A phenylalanine sat among the cysteines of a loop near the end of our target, an HNH endonuclease from Bacillota. That loop and the tail beyond it formed much of the site, and an 84-residue minibinder lay across them with its second and third helices.

The target sequence was: MHDIQESIKAQRKYCEEHQDPHFAPNDGRCWSCNQNIYVPGHHVWKGKSDGRESSGITVEKAGRELVTGCPHCFRSYCD

The binder started as: SRLRRRARRALRRFSRIARSQELSEDVEEKARMIERVGEKAVEKGPSRRKLLALRADLRVLRNQGYHELASALEELIKELEKMQ

Co-folded model of the target and the binder:
């Protein structure tokens, strides 16, 4: 299920429970491609979209793993 | 340097393994992110944050059963740690 607010809450809780850094943008908006990482979107490579769909991060995934980068443009947030 | 070349070799092996099999969409996206972080770590040197992110990705690959890919990622992490 995709739900931006629930994913934000889930990732914050995950990071707190595991004492991991919160790498992801606080509102889910990727500063590199401007898409929200918590909903489906489009593949972006070096600033160009090719129209391909990308999955986005589900609430379940945001609650079970550390988000380290953008699923749409593959920008890493650990820099 | 010799350590940098070893890390680059490990990264190329990770990429070969990722391309040699079918990956789920989310694992393919993760592999691309790993390659991007790995390339920066090889070229500019690893950091604590990069290594932490890669080890989190390693847990995900292991938990989802991508053992050969996970083994390649672990090798890359170990070579990067030697560069510190």
């Amino acid at each position: 299920m995709h739900d931006i607010q629930e994913s934000i809450k889930a990732q914050r809780k995950y990071c707190e429970e595991h004492q991991d850094p919160h790498f992801a943008p606080n509102d889910g908006r990727c500063w590199s491609c401007n898409q929200n990482i918590y909903v489906p979107g489009h593949h972006v490579w070096k600033g160009k979209s090719d129209g391909r769909e990308s999955s986005g991060i589900t609430v379940e995934k945001a609650g079970r793993e550390l988000v380290t980068g953008c699923p749409h443009c593959f920008r890493s947030y650990c820099d | 340097s010799r350590l940098r070349r070893r890390a680059r070799r490990a990264l190329r092996r990770f990429s070969r393994i990722a391309r040699s099999q079918e990956l789920s969409e989310d694992v393919e996206e993760k592999a691309r992110m790993i390659e991007r972080v790995g390339e920066k770590a090889v070229e500019k040197g690893p950091s604590r944050r990069k290594l932490l992110a890669l080890r989190a990705d390693l847990r995900v690959l292991r938990n989802q059963g991508y053992h050969e890919l996970a083994s390649a990622l672990e090798e890359l992490i170990k070579e990067l740690e030697k560069m510190q």

Every structure and outcome here was computed, so a prediction rather than an experiment decided how each mutant ranked. Changes were always made in the binder, on the best design so far, which we call the parent sequence.

## Mutant 1: L52I and R59Y

We began on helix 3, where L52 rested against target P21 and R59 formed a salt bridge with target D20. With L52I and R59Y, predicted binding improved, and both changes were kept. I52 reached target F23 as well as P21, while Y59 had no steady partner. The branched isoleucine may have fitted that nonpolar patch better, though the two changes could not be judged separately.

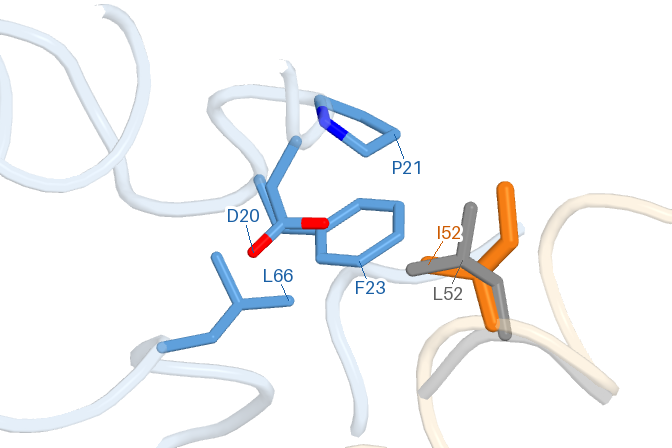
L52I is shown near target D20, P21, F23 and L66, with the old side chain gray, the new one orange and the target residues blue. In every panel, a dashed line is a polar contact in that particular model; the description keeps to bonds found in a majority of the models.

## Mutant 2: R36D and K40R

On helix 2, R36 hydrogen-bonded to the backbone of target C73, and K40 paired with target D79. Both lay near the target's positive R75. The mutant carrying R36D and K40R ranked higher and became the parent sequence. D36 bonded to the backbone of target S76, and R40 kept the salt bridge. Removing a positive charge beside R75 plausibly eased repulsion.

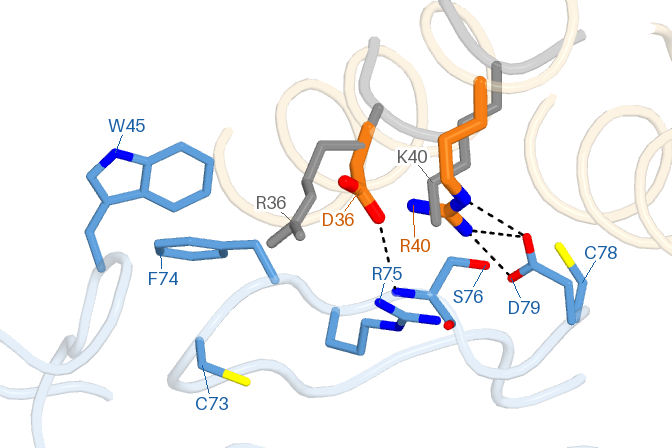
R36D and K40R are shown with target W45, C73, F74, R75, S76, C78 and D79.

## Mutant 3: R32F and V60N

R32 leaned on target F74, our opening phenylalanine, and V60 on target E65. R32F with V60N reduced predicted binding. Both new side chains kept those partners, but binder D57 lost its hydrogen bond to target T68. Perhaps the polar asparagine unsettled that stretch of helix 3.

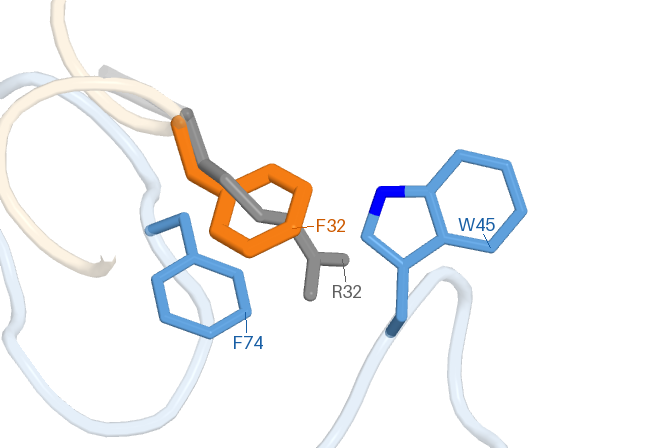
R32F is shown beside target W45 and F74.

## Mutant 4: E28L and E29N

Next came two glutamates: E28 formed a salt bridge with target R52, and E29 lay against target P71 and F74. Changing them together lowered the ranking. L28 found no lasting contact, and the shorter N29 touched only F74. The lost charge pair and the shorter reach were both likely costs.

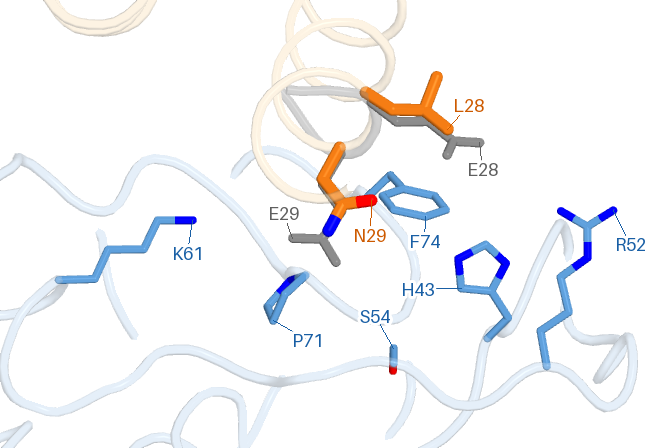
E28L and E29N are shown with target H43, R52, S54, K61, P71 and F74.

## Mutant 5: D26Y and V60I

D26 paired with target K61 but sat near the negative target E65, which V60 also touched. Predicted binding fell with D26Y and V60I. Y26 lay along K61 and hydrogen-bonded to E65, while I60 only grazed E65. Those contacts apparently did not repay the loss of the salt bridge and the valine's fit.

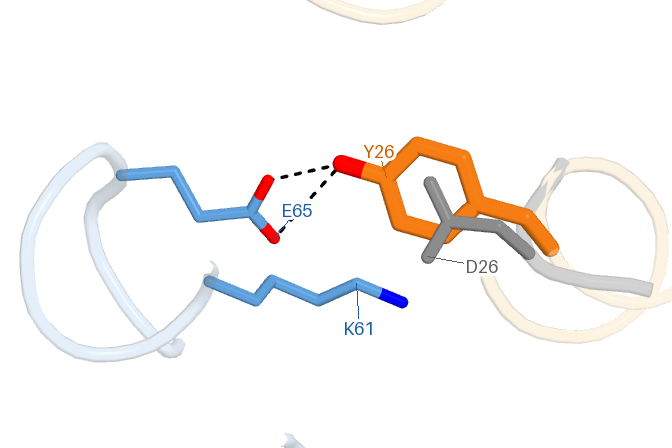
D26Y is shown with target K61 and E65.

## Mutant 6: K50V and A53E

K50 touched target C78 and formed a salt bridge with target D79, while A53 nestled among target F23, T68 and C78. This mutant ranked lower. V50 still touched D79 but could not pair with its charge. E53 gained hydrogen bonds to target T68 and S76 but left F23, and nearby binder contacts dropped away. The missing positive charge, or a glutamate crowding a small space, could explain the result.

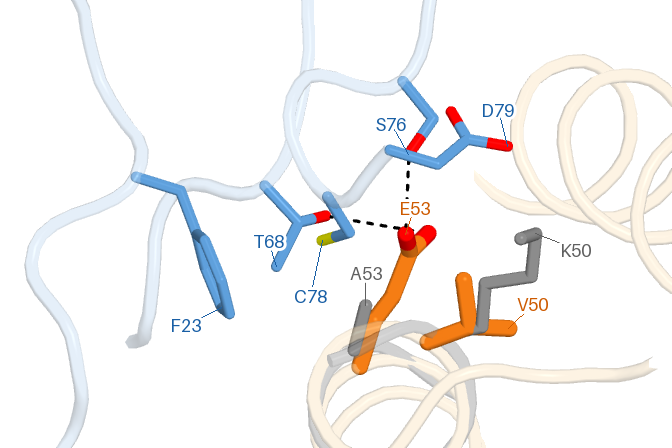
K50V and A53E are shown with target F23, T68, S76, C78 and D79.

## Mutant 7: E28D and A56S

E28D shortened the side chain that paired with target R52, and A56S added a hydroxyl where alanine met target L66. Together they reduced predicted binding. D28 held no steady contact, suggesting that the salt bridge needed length as well as charge. S56 stayed against L66, probably a poor neighbor for a polar group.

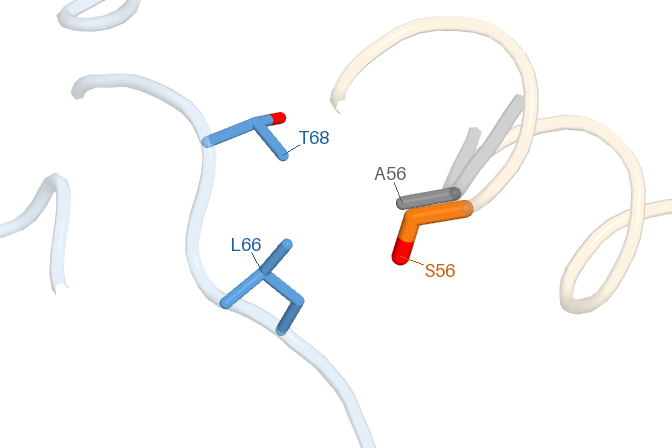
A56S is shown near target L66 and T68.

## Mutant 8: V27A and K50R

V27 had no regular contact with the target, whereas K50 met target C78 and D79. V27A with K50R improved predicted binding, and both entered the parent sequence. A27 stayed off the interface. R50 kept the lysine's contacts and also lay against D79, so its broad charged group may have suited the target's acidic end, although a contribution from A27 could not be excluded.

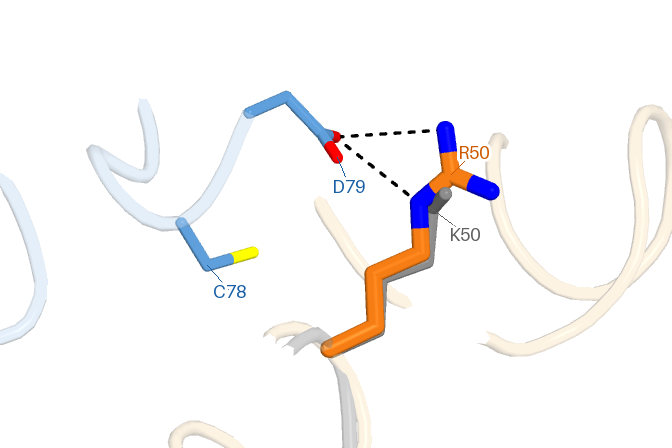
K50R is shown with target C78 and D79.

## Mutant 9: E29M and V37A

E29 rested on target P71 and F74, and V37 on target C78. With E29M and V37A, the design ranked below its parent sequence. M29 kept the same partners, but A37 only brushed target S76 and C78, and binder R49 lost its hold on C78, including a backbone hydrogen bond. A looser fit along the tail was one possible cause.

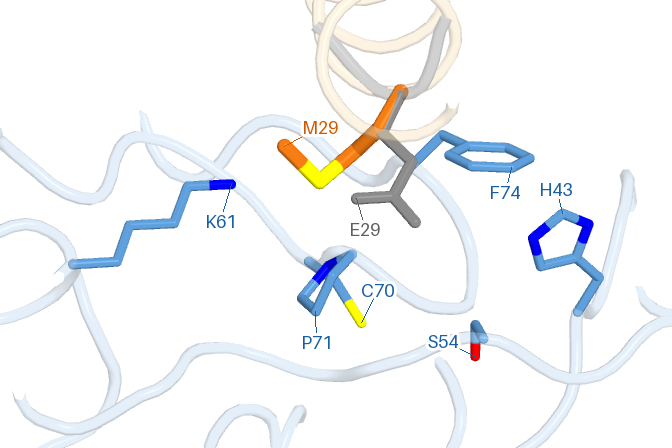
E29M is shown with target H43, S54, K61, C70, P71 and F74.

## Mutant 10: V37A and N63E

V37A again trimmed the valine against target C78, now alongside N63E, at a position with no steady partner. Predicted binding was essentially unchanged. A37 made only glancing contact, and E63 nothing lasting. Binder D36 gained a salt bridge with target R75 as binder R40 lost its own with target D79, so gains and losses may have cancelled. The parent sequence stayed.

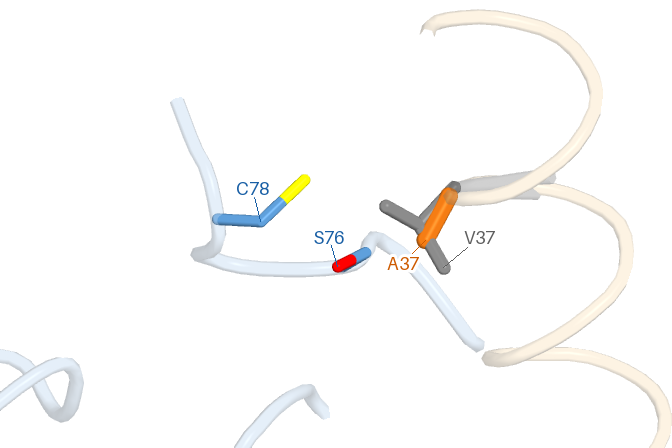
V37A is shown beside target S76 and C78.

## Mutant 11: M33W and S47T

M33 sat against target G69, C70 and F74, while S47 lay in a binder loop with no stable target contact. M33W plus S47T ranked lower. W33 kept the methionine's partners, reached target T68 and hydrogen-bonded to the C70 backbone. However, binder R49 and D57 no longer fitted closely against target C78 and T68, respectively. The large ring may have gained its contacts at its neighbors' expense.

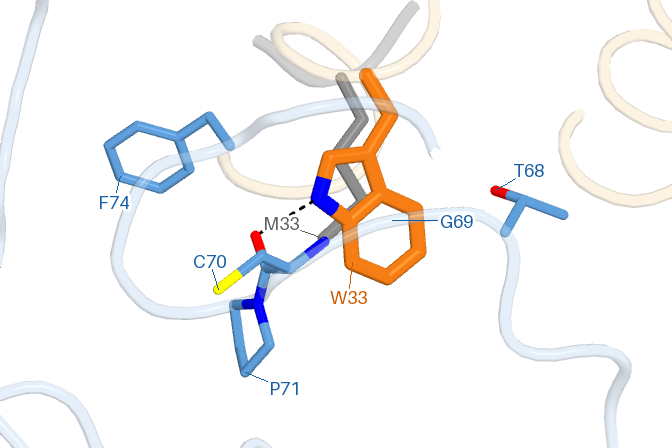
M33W is shown with target T68, G69, C70, P71 and F74.

## Mutant 12: M33W and V37A

What about enlarging M33, against target G69, C70 and F74, while shrinking V37, a helical turn away on target C78? The mutant ranked about level and was not kept. W33 hydrogen-bonded to target T68 and spread onto target P71 and S76, while A37 scarcely reached the tail. The alanine may have made room for the ring, though with no net benefit.

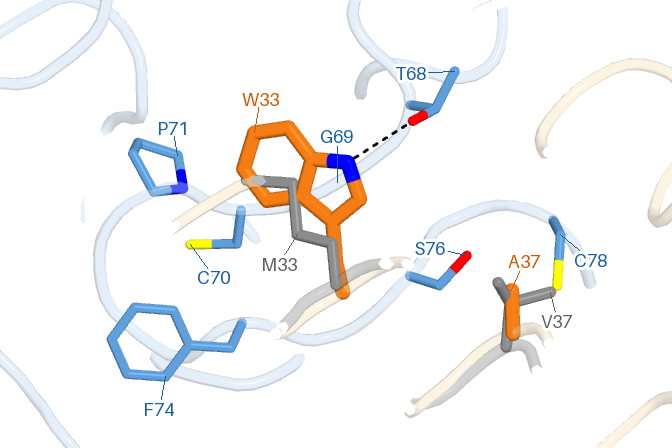
M33W and V37A are shown with target T68, G69, C70, P71, F74, S76 and C78.

## Mutant 13: R19E and V37A

R19E reversed a charge on helix 1 that had no steady target partner, and V37A shortened the side chain on target C78. The ranking hardly moved, and neither change was carried forward. E19 stayed out of contact, the binder's fit around C78 loosened, and binder D36 paired with target R75. Alanine at 37 thus seemed tolerable, which cast suspicion on E29M in mutant 9.

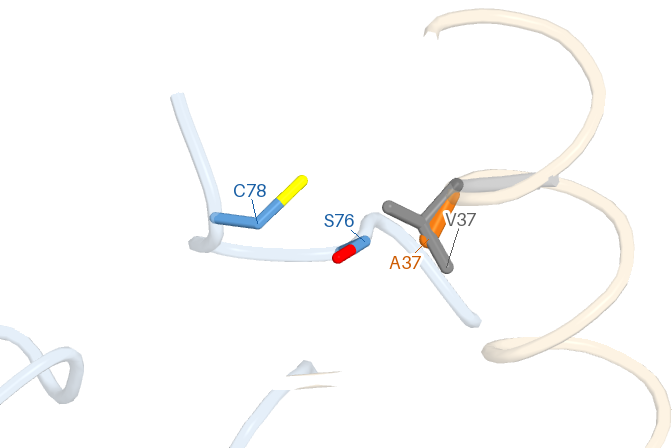
V37A is shown with target S76 and C78.

## Mutant 14: M33W and S71N

Here M33W, at the contact with target G69, C70 and F74, came with S71N, off the interface on helix 4. Predicted binding was reduced. W33 bonded to the C70 backbone and N71 found no partner, while binder E29, R49 and D57 lost close contact with target F74, C78 and T68, respectively. Crowding by tryptophan again seemed likely.

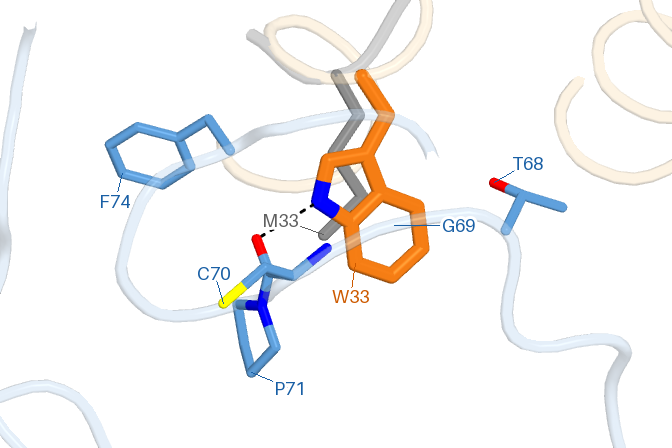
M33W is shown among target T68, G69, C70, P71 and F74.

## Mutant 15: M33W and Y59R

M33W replaced the same methionine beside target F74, and Y59R restored the starting arginine where tyrosine had no steady contact. This mutant ranked far lower. W33 made its backbone bond to target C70, but R59 merely skimmed target Y14 and did not recover its salt bridge with target D20. Binder E28 also lost its pairing with target R52. That loss may have added to the cost of tryptophan, but the contacts did not explain why position 59 should matter.

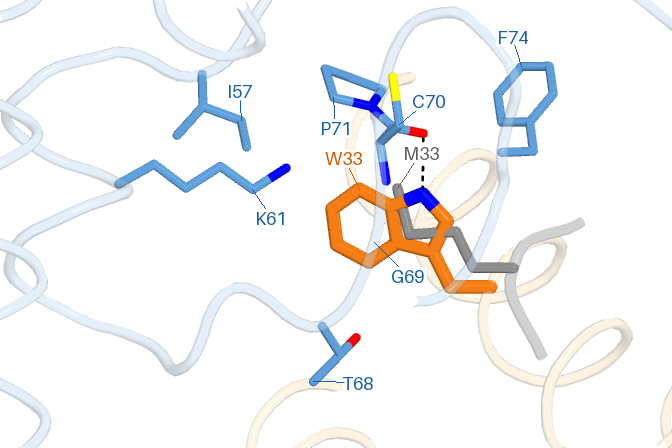
M33W is shown with target I57, K61, T68, G69, C70, P71 and F74.

## Mutant 16: E29M and M33W

E29 and M33 shared target F74, with the first also touching target P71 and the second target G69 and C70. Combining E29M and M33W reduced predicted binding. M29 exchanged F74 for target I57, and W33 extended to target V67 and T68. Binder A53 and D57 lost their close fit with target C78 and T68, suggesting that bulk on helix 2 disturbed helix 3.

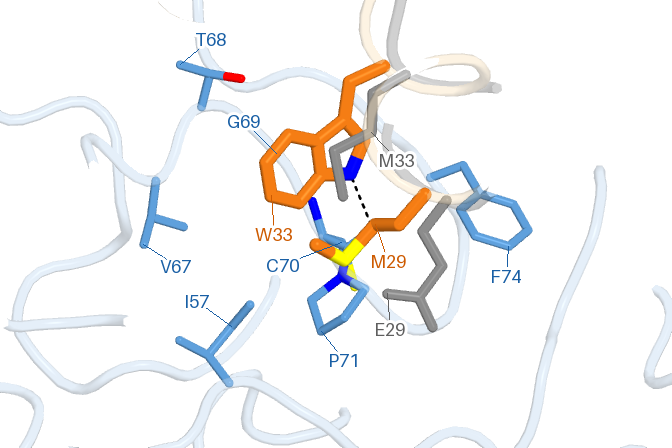
E29M and M33W are shown with target I57, V67, T68, G69, C70, P71 and F74.

## What the predictions favored

The best design was mutant 8, which had accumulated V27A, R36D, K40R, K50R, L52I and R59Y. It ranked far above the start, and its interface was predicted with confidence.

Its sequence was: SRLRRRARRALRRFSRIARSQELSEDAEEKARMIEDVGERAVEKGPSRRRLIALRADLYVLRNQGYHELASALEELIKELEKMQ

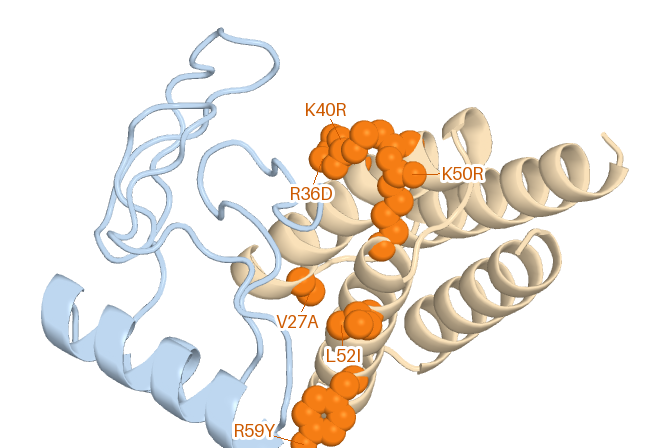
The whole final complex is shown with the target pale blue, the binder pale orange and the side chains that differ from the start as orange spheres.

So what did this target want? At the center, the predictions favored side chains of modest bulk: a flexible M33 against target G69, C70 and F74, and E29 along target P71 and F74. On helix 3, they favored I52 on target P21 and F23, small alanines at 53 and 56, valine at 60, and D57 hydrogen-bonded to target T68.

Around that center, they favored matching charges. Binder R40 and R50 met target D79, with binder R49 holding the neighboring target C78. Binder D26 and E28 paired with target K61 and R52, and aspartate replaced arginine at 36, near target R75. Because changes came in pairs, each of these preferences remained an inference.

The things to avoid were removing or shortening the side chains in those salt bridges, putting polar groups at 53, 56 or 60, and replacing E29 with asparagine or methionine. Tryptophan at 33 also belonged among them: although it touched more of the target, it lowered predicted binding except alongside alanine at 37, where it only broke even.